Engineer: The target is a KTSC domain-containing protein from Alphaproteobacteria: MKKTLFAVFALSLVAFDAHAISRHDIAGMSCSHVQGIVRAEGAAILRYPSPRNPSLTLYDRFVAHGGYCQIDEEAVAFFVPTADTASCAVLKCQPRIFQPFGDD

The starting design is an antibody Fv: VH: EVQLVQSGGGLVKPGGSLRLSCAASGITLSSYRMSWVRQAPGKGLEWVSVIRSSGSTKYADSVKGRFTISRDNSKNTLYLQMNSLRAEDTAVYYCARALTRRVSTNNLGYWGQGTLVTVSS VL: DIQMTQSPSSLSASVGDRVTITCRASQSIGGYLNWYQQKPGKAPKLLIYAASLLQSGVPSRFSGSGSETEFTLTISSLHPDDFATYYCQQSDSGLPTTFGQGTKVEIK

Structure prediction before any mutation:
Amino acid sequence: MKKTLFAVFALSLVAFDAHAISRHDIAGMSCSHVQGIVRAEGAAILRYPSPRNPSLTLYDRFVAHGGYCQIDEEAVAFFVPTADTASCAVLKCQPRIFQPFGDD
Amino acid sequence: EVQLVQSGGGLVKPGGSLRLSCAASGITLSSYRMSWVRQAPGKGLEWVSVIRSSGSTKYADSVKGRFTISRDNSKNTLYLQMNSLRAEDTAVYYCARALTRRVSTNNLGYWGQGTLVTVSS
Amino acid sequence: DIQMTQSPSSLSASVGDRVTITCRASQSIGGYLNWYQQKPGKAPKLLIYAASLLQSGVPSRFSGSGSETEFTLTISSLHPDDFATYYCQQSDSGLPTTFGQGTKVEIK
């Protein structure tokens, strides 16, 4: 009984992984090219050098619009470095949170 | 649908007071950054004041000490209390709402229709 | 405060023209720049935020570019509805917001 339920869940996870998100190194791309990739794919993982420490590679999931976010999230502008600008605007999903304690 | 409906403008003598109102529908105001922006006749846009989701406030130097921004969550309404009015305060006053919640930007996505305040002898 | 300087202050153009308006910040603002359109007797309307992101419902003939201290708004092919005054805005919430002085786009 327990093994059968585990196998059903495992098959569901494998099927979900078949739609894995694409990953892109963006340091050599223009901002418009990066934005075009995210727009065309709906969601993409972008890898870029940390602006604070260029020897570190950062990565995160970026989205074409809020429809690619979970219901408790909103799409927010975030800036990534590209070949032609340090401040290429892309959208990132972030939790909707109320911040009564500080600056927005 | 978000709507910002403004009221409370008019003609007032120097040294007088007015309270502007901005009533919102379609959302609660308490979760958004709200701003007042004014425009003197034939001039550009000038930021006046902001109230944050936290309730904290800031003012342009030209109005500090004379104007007070506030929000009444039960009425879903933003206010600007203007005291000690001067001729240079003559402008159309707009209320504006941030595009999204909790964003560290002043993206003024929604605007009221504007309210004329005229300060003259 | 960060000073925002637009150029030109006004321009005349014909329907179908490509129009470019520039905005310069007195110090770097990263990508924290918005563009607004305002018609006479109307409230401003947000066109572009984060320097290059188009607000919902804004026609694709509008585009924004630039970062740090120099930014541009481009209208690729001017429509009759585009004759208006355009304002840039420094939008970093950690600073008092400031607007450029405006650029009036008039029919030639």

How does it sit?

Analyst: All structures and effects here are predicted, and none is measured. Numbering runs sequentially along each chain. VH R33 forms salt bridges with target D103 and D104, while VH T100 and R101 rest against target E74 and R96. VL Y32 and A50 cover target F79, and VL L53 lies on target A89 and L91. VL S52 and S67 hydrogen-bond to target Q35 and T85. This design is our initial reference, the best so far.

Engineer: S to G at VH position 30 would impair recognition. True?

Analyst: Not true; predicted recognition stays steady. Neither residue holds a target contact. VH S56 and R102 gain hydrogen bonds to the target without evident benefit, so the reference stands.

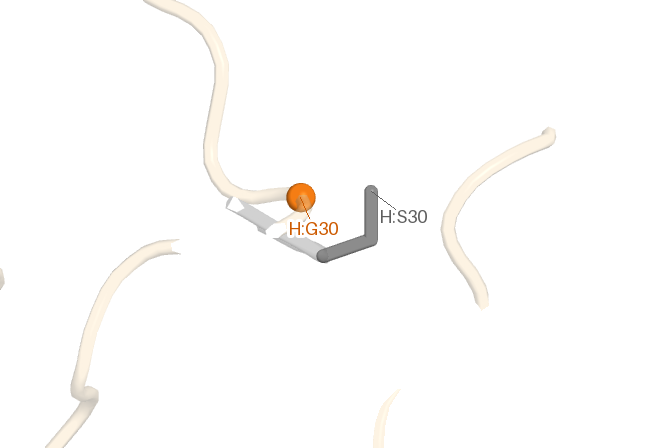
S to G at VH position 30, with no target residue near enough to draw; close-ups show old side chains gray, new ones orange and target residues blue. Here and below, any dashes link polar atoms that lie close in one sampled model; the text goes by what most predictions agree on, which may be fewer bonds.

Engineer: After S to T at VH position 104, how well does it bind?

Analyst: Probably about as well as before. Neither side chain in this CDR-H3 position engages the target steadily, and VH R101 leaves target R96 at no apparent cost.

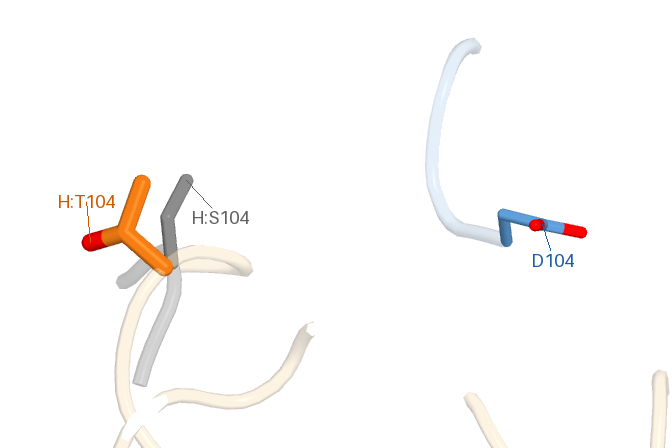
S to T at VH position 104, with target D104.

Engineer: Does S to H at VL position 52 improve complementarity?

Analyst: No, predicted binding worsens sharply. This CDR-L2 serine hydrogen-bonds to target Q35, whereas the histidine variant has no reliable pose. A ring may be too bulky to replace the small hydroxyl.

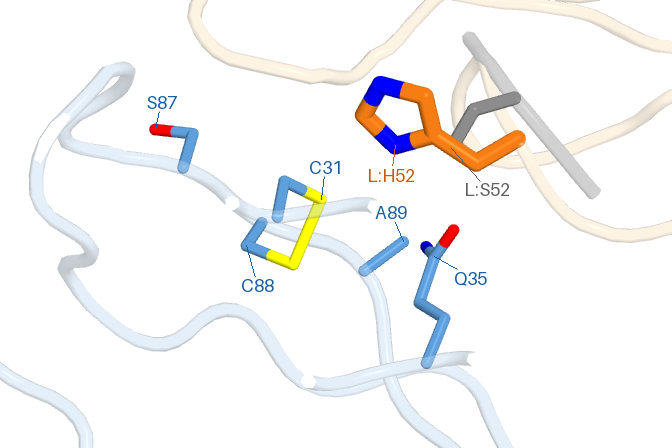
S to H at VL position 52, with target C31, Q35 and A89.

Engineer: True or false: G to K at VL position 94 would boost affinity.

Analyst: True, predicted affinity goes up, and this variant becomes the reference. Neither residue in this CDR-L3 position has a stable target contact, so contacts don't explain it. Longer-range attraction to the target's acidic tail is one possibility.

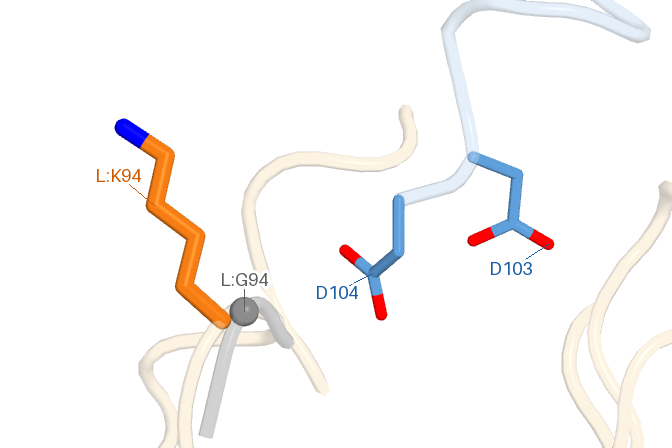
G to K at VL position 94, with target D103 and D104.

Engineer: Does S to G at VL position 91 make a better binder?

Analyst: Yes, a better one is predicted, and we keep the substitution. Neither residue holds a target contact, but VH R102 gains hydrogen bonds with target E74 and P95, and VH S104 settles against target A77. Trimming CDR-L3 may let neighboring CDR-H3 seat better.

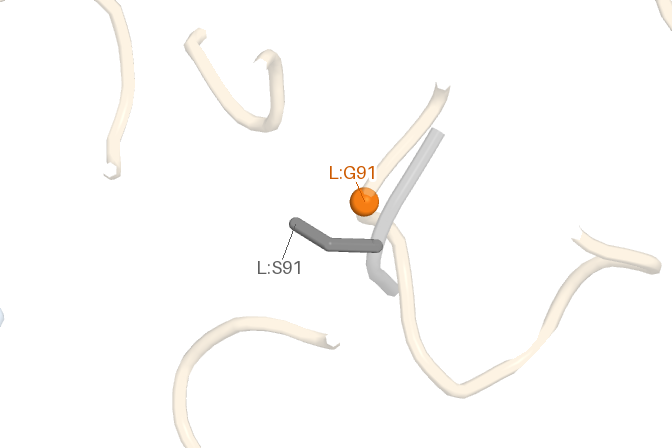
S to G at VL position 91, with no target residue near enough to draw.

Engineer: G to S at VL position 31 would impair recognition. True?

Analyst: True, predicted recognition is severely impaired. The CDR-L1 glycine grazes target F79 and S87; with serine, no dependable pose emerges. Perhaps there is no room for a side chain, or the loop needs glycine's backbone freedom.

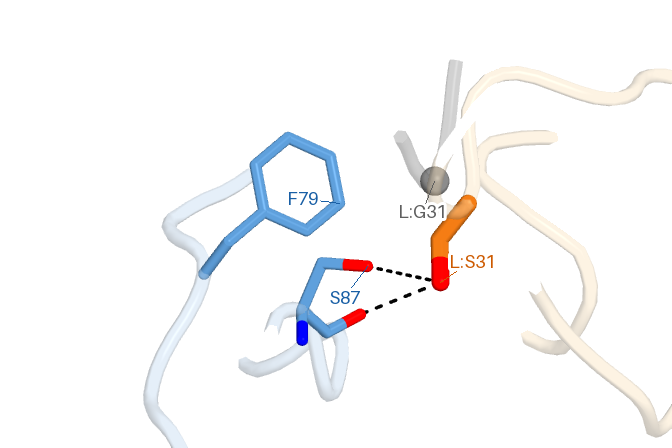
G to S at VL position 31, with target F79 and S87.

Engineer: After T to S at VH position 100, how well does it bind?

Analyst: Probably less well. Threonine rests against target E74, which serine only brushes. VH R101 and R102 lose their backbone hydrogen bonds to that glutamate, and VH S104 leaves target A77. Threonine's methyl group seems to help position CDR-H3.

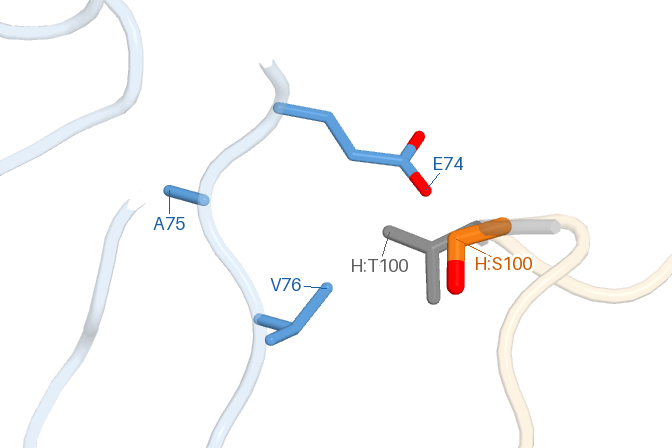
T to S at VH position 100, with target E74, A75 and V76.

Engineer: Does L to D at VL position 53 improve complementarity?

Analyst: No, computed binding becomes far worse. Leucine covers target A77, A89 and L91, while aspartate leaves the pose uncertain. Burying a charge against that hydrophobic patch is probably costly.

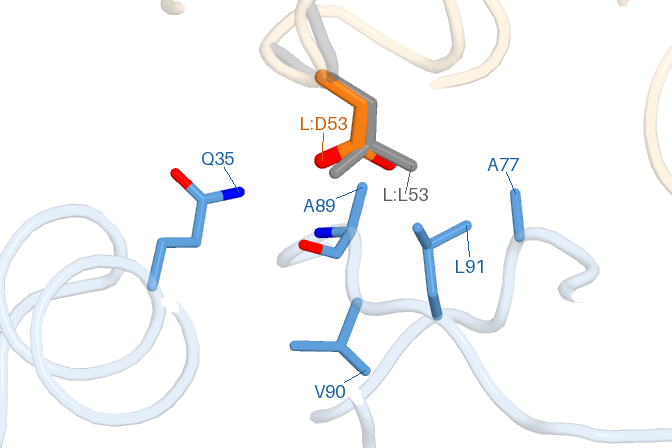
L to D at VL position 53, overlaid on the earlier pose, with target A77, A89 and L91.

Engineer: True or false: S to Y at VH position 53 would boost affinity.

Analyst: False; predicted affinity stays level. The CDR-H2 serine skims target P100 and D103, and tyrosine finds no lasting partner. VH S54 gains a hydrogen bond to target D104, but the reference stands.

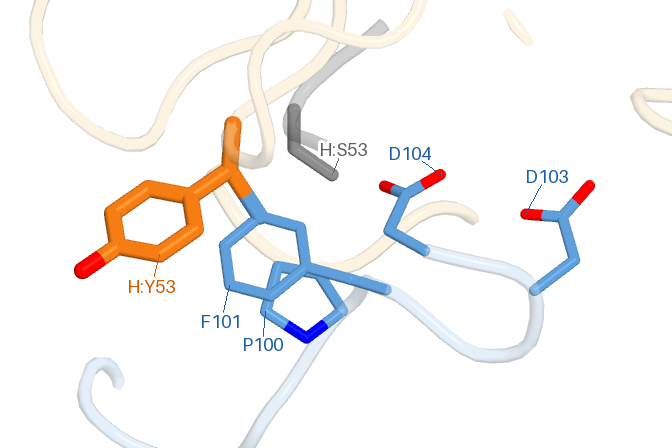
S to Y at VH position 53, with target P100, D103 and D104.

Engineer: Does Y to I at VL position 32 make a better binder?

Analyst: No, it's predicted to be no different, so tyrosine stays. Both lie against target F79, suggesting that hydrophobic contact matters here more than an aromatic ring.

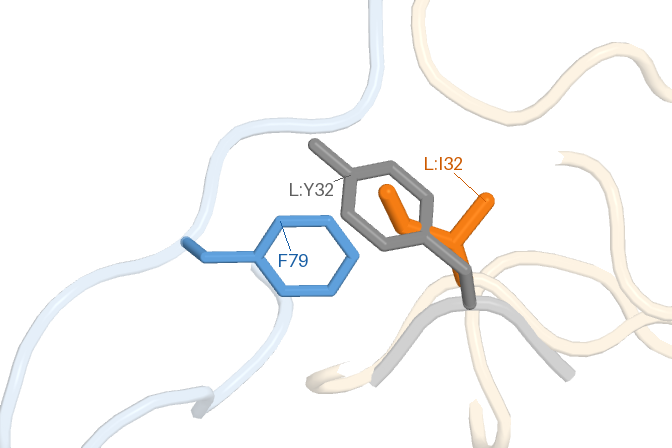
Y to I at VL position 32, with target F79.

Engineer: G to W at VL position 31 would impair recognition. True?

Analyst: True, a large loss is predicted. Glycine's light touch on target F79 and S87 gives way to an unresolved pose. Since small serine also fares badly, even modest additions seem unwelcome here.

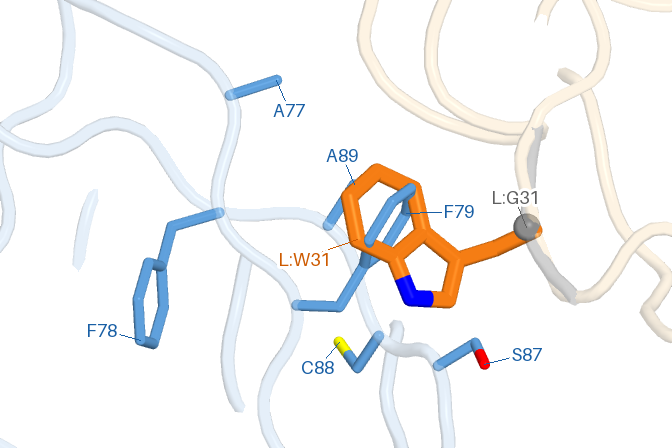
G to W at VL position 31, overlaid on the earlier pose, with target F79 and S87.

Engineer: After R to T at VH position 101, how well does it bind?

Analyst: Probably better, and this becomes the reference. Arginine bonds to target E74 only through its backbone. Threonine keeps that link, adds hydrogen bonds to target E74 and the I97 backbone, and nestles against I97. VH S53 also gains a bond to target Q99. A short, branched side chain with a hydroxyl apparently suits this spot, and removing a positive charge near target R96 may help.

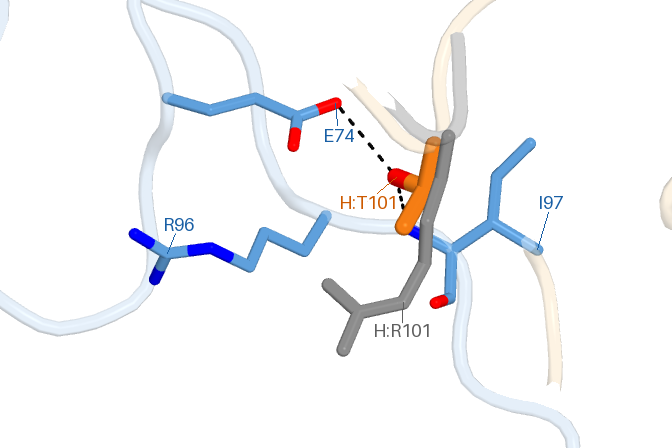
R to T at VH position 101, with target E74, R96 and I97.

Engineer: Does S to A at VH position 104 improve complementarity?

Analyst: No, modelled binding is essentially unchanged. In the current reference, serine hydrogen-bonds to the backbone of target A77. Alanine sits against that residue instead, apparently an even trade.

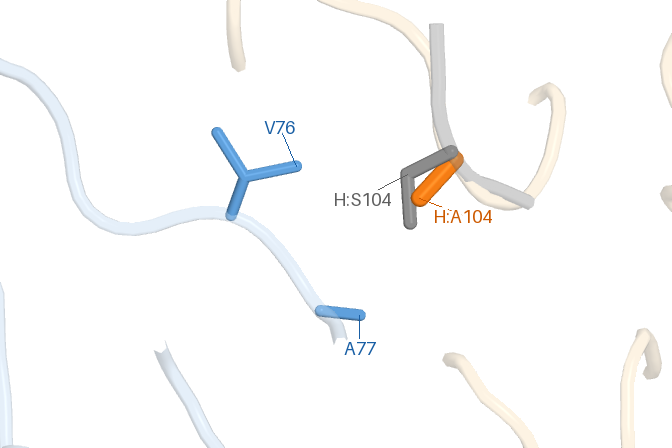
S to A at VH position 104, with target V76 and A77.

Engineer: True or false: S to D at VL position 52 would boost affinity.

Analyst: False; predicted affinity falls steeply. Serine bonds to target Q35, but aspartate, like histidine, yields no trustworthy pose. Both can form hydrogen bonds, so serine's small size and geometry probably matter.

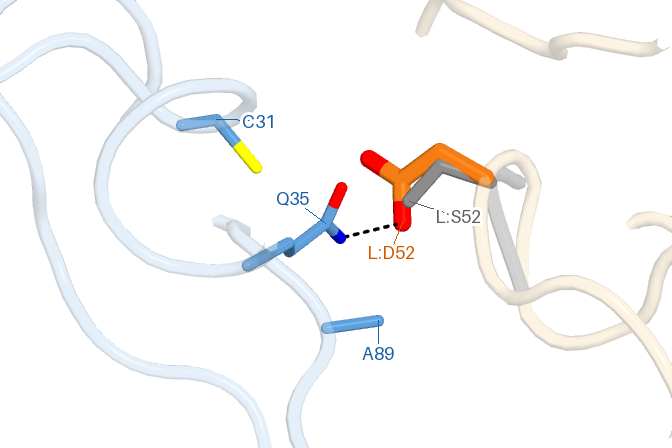
S to D at VL position 52, with target C31, Q35 and A89.

Engineer: Does T to K at VH position 100 make a better binder?

Analyst: No, a far worse one is predicted. Threonine fits against target E74 and V76. Lysine forms a salt bridge with target E74 and bonds to the R96 and F98 backbones, but the pose shifts. VH R102 and V103 gain contacts, while VH T101 loses its bonds to target E74 and VH S53 its bond to target Q99. The new contacts seem not to repay the disrupted fit.

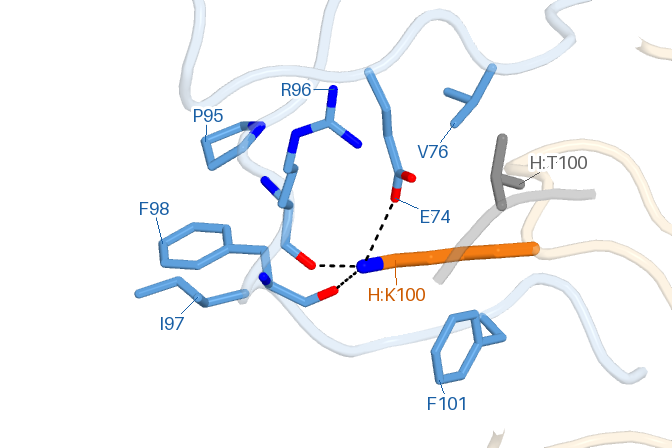
T to K at VH position 100, with target E74, V76, R96 and F98.

Engineer: S to V at VH position 104 would impair recognition. True?

Analyst: Not true; predicted recognition holds steady. Valine swaps serine's hydrogen bond to target A77 for packing, while VL Y49 loses touch with that alanine. We keep serine.

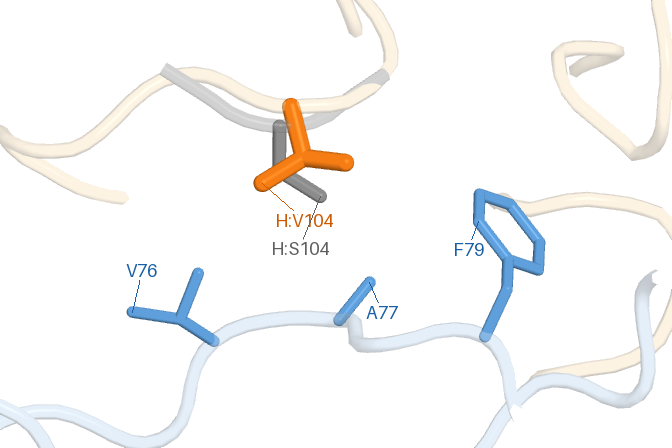
S to V at VH position 104, with target V76, A77 and F79.

Engineer: After S to P at VH position 30, how well does it bind?

Analyst: Probably about as well as before. Serine only grazes target Q99, and proline has no consistent contact, so this CDR-H1 position seems peripheral.

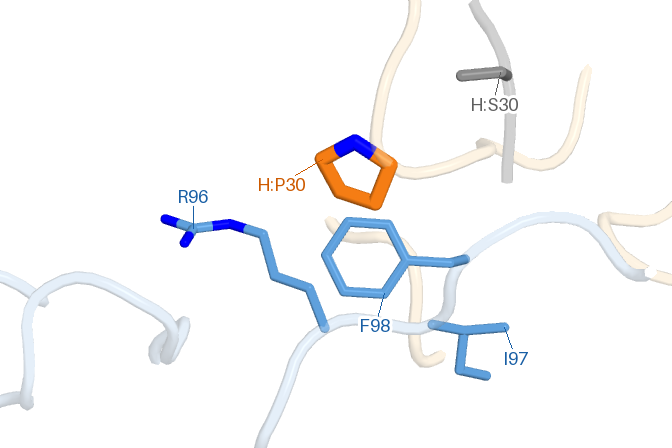
S to P at VH position 30, with the old binder overlaid on the new pose and target R96, I97 and F98.

Engineer: Which design is best overall?

Analyst: The one combining G to K at VL position 94, S to G at VL position 91 and R to T at VH position 101. It is predicted to bind far better than the start, with a confidently modelled interface: VH: EVQLVQSGGGLVKPGGSLRLSCAASGITLSSYRMSWVRQAPGKGLEWVSVIRSSGSTKYADSVKGRFTISRDNSKNTLYLQMNSLRAEDTAVYYCARALTTRVSTNNLGYWGQGTLVTVSS VL: DIQMTQSPSSLSASVGDRVTITCRASQSIGGYLNWYQQKPGKAPKLLIYAASLLQSGVPSRFSGSGSETEFTLTISSLHPDDFATYYCQQGDSKLPTTFGQGTKVEIK

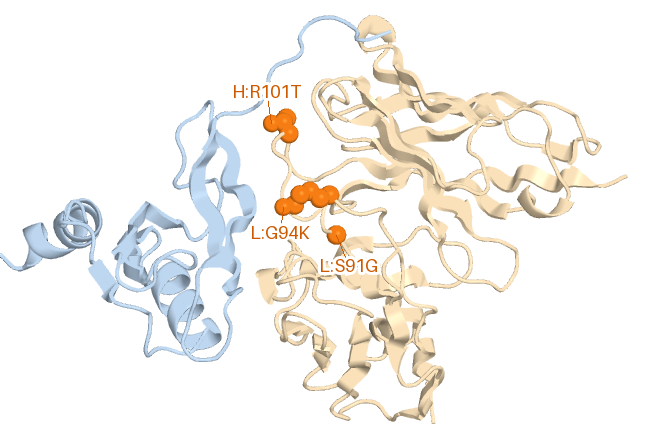
The final complex, with the target pale blue, the binder pale orange and changed side chains as orange spheres.

Engineer: What does this target want from a binder?

Analyst: The predictions favor a closely fitted CDR-H3, with threonines at VH positions 100 and 101 against target E74, V76 and I97, and VH R102 reaching target E74, Q94 and P95. VH S31 and S53 add hydrogen bonds to target Q99.

They also favor hydrophobic cover, from VL Y49 and L53 over the target's A77, A89 and L91 patch, and from VL A50 and tyrosine or isoleucine at VL position 32 on target F79. Serines at VL positions 52 and 67 supply hydrogen bonds to target Q35 and T85. Away from direct contact, glycine at VL position 91 and lysine at VL position 94 help.

VH positions 30, 53 and 104 tolerate the substitutions tried. The predictions argue against adding a side chain at VL position 31, enlarging VL S52, putting an acid at VL position 53, or shortening or lengthening VH T100, even for a salt bridge.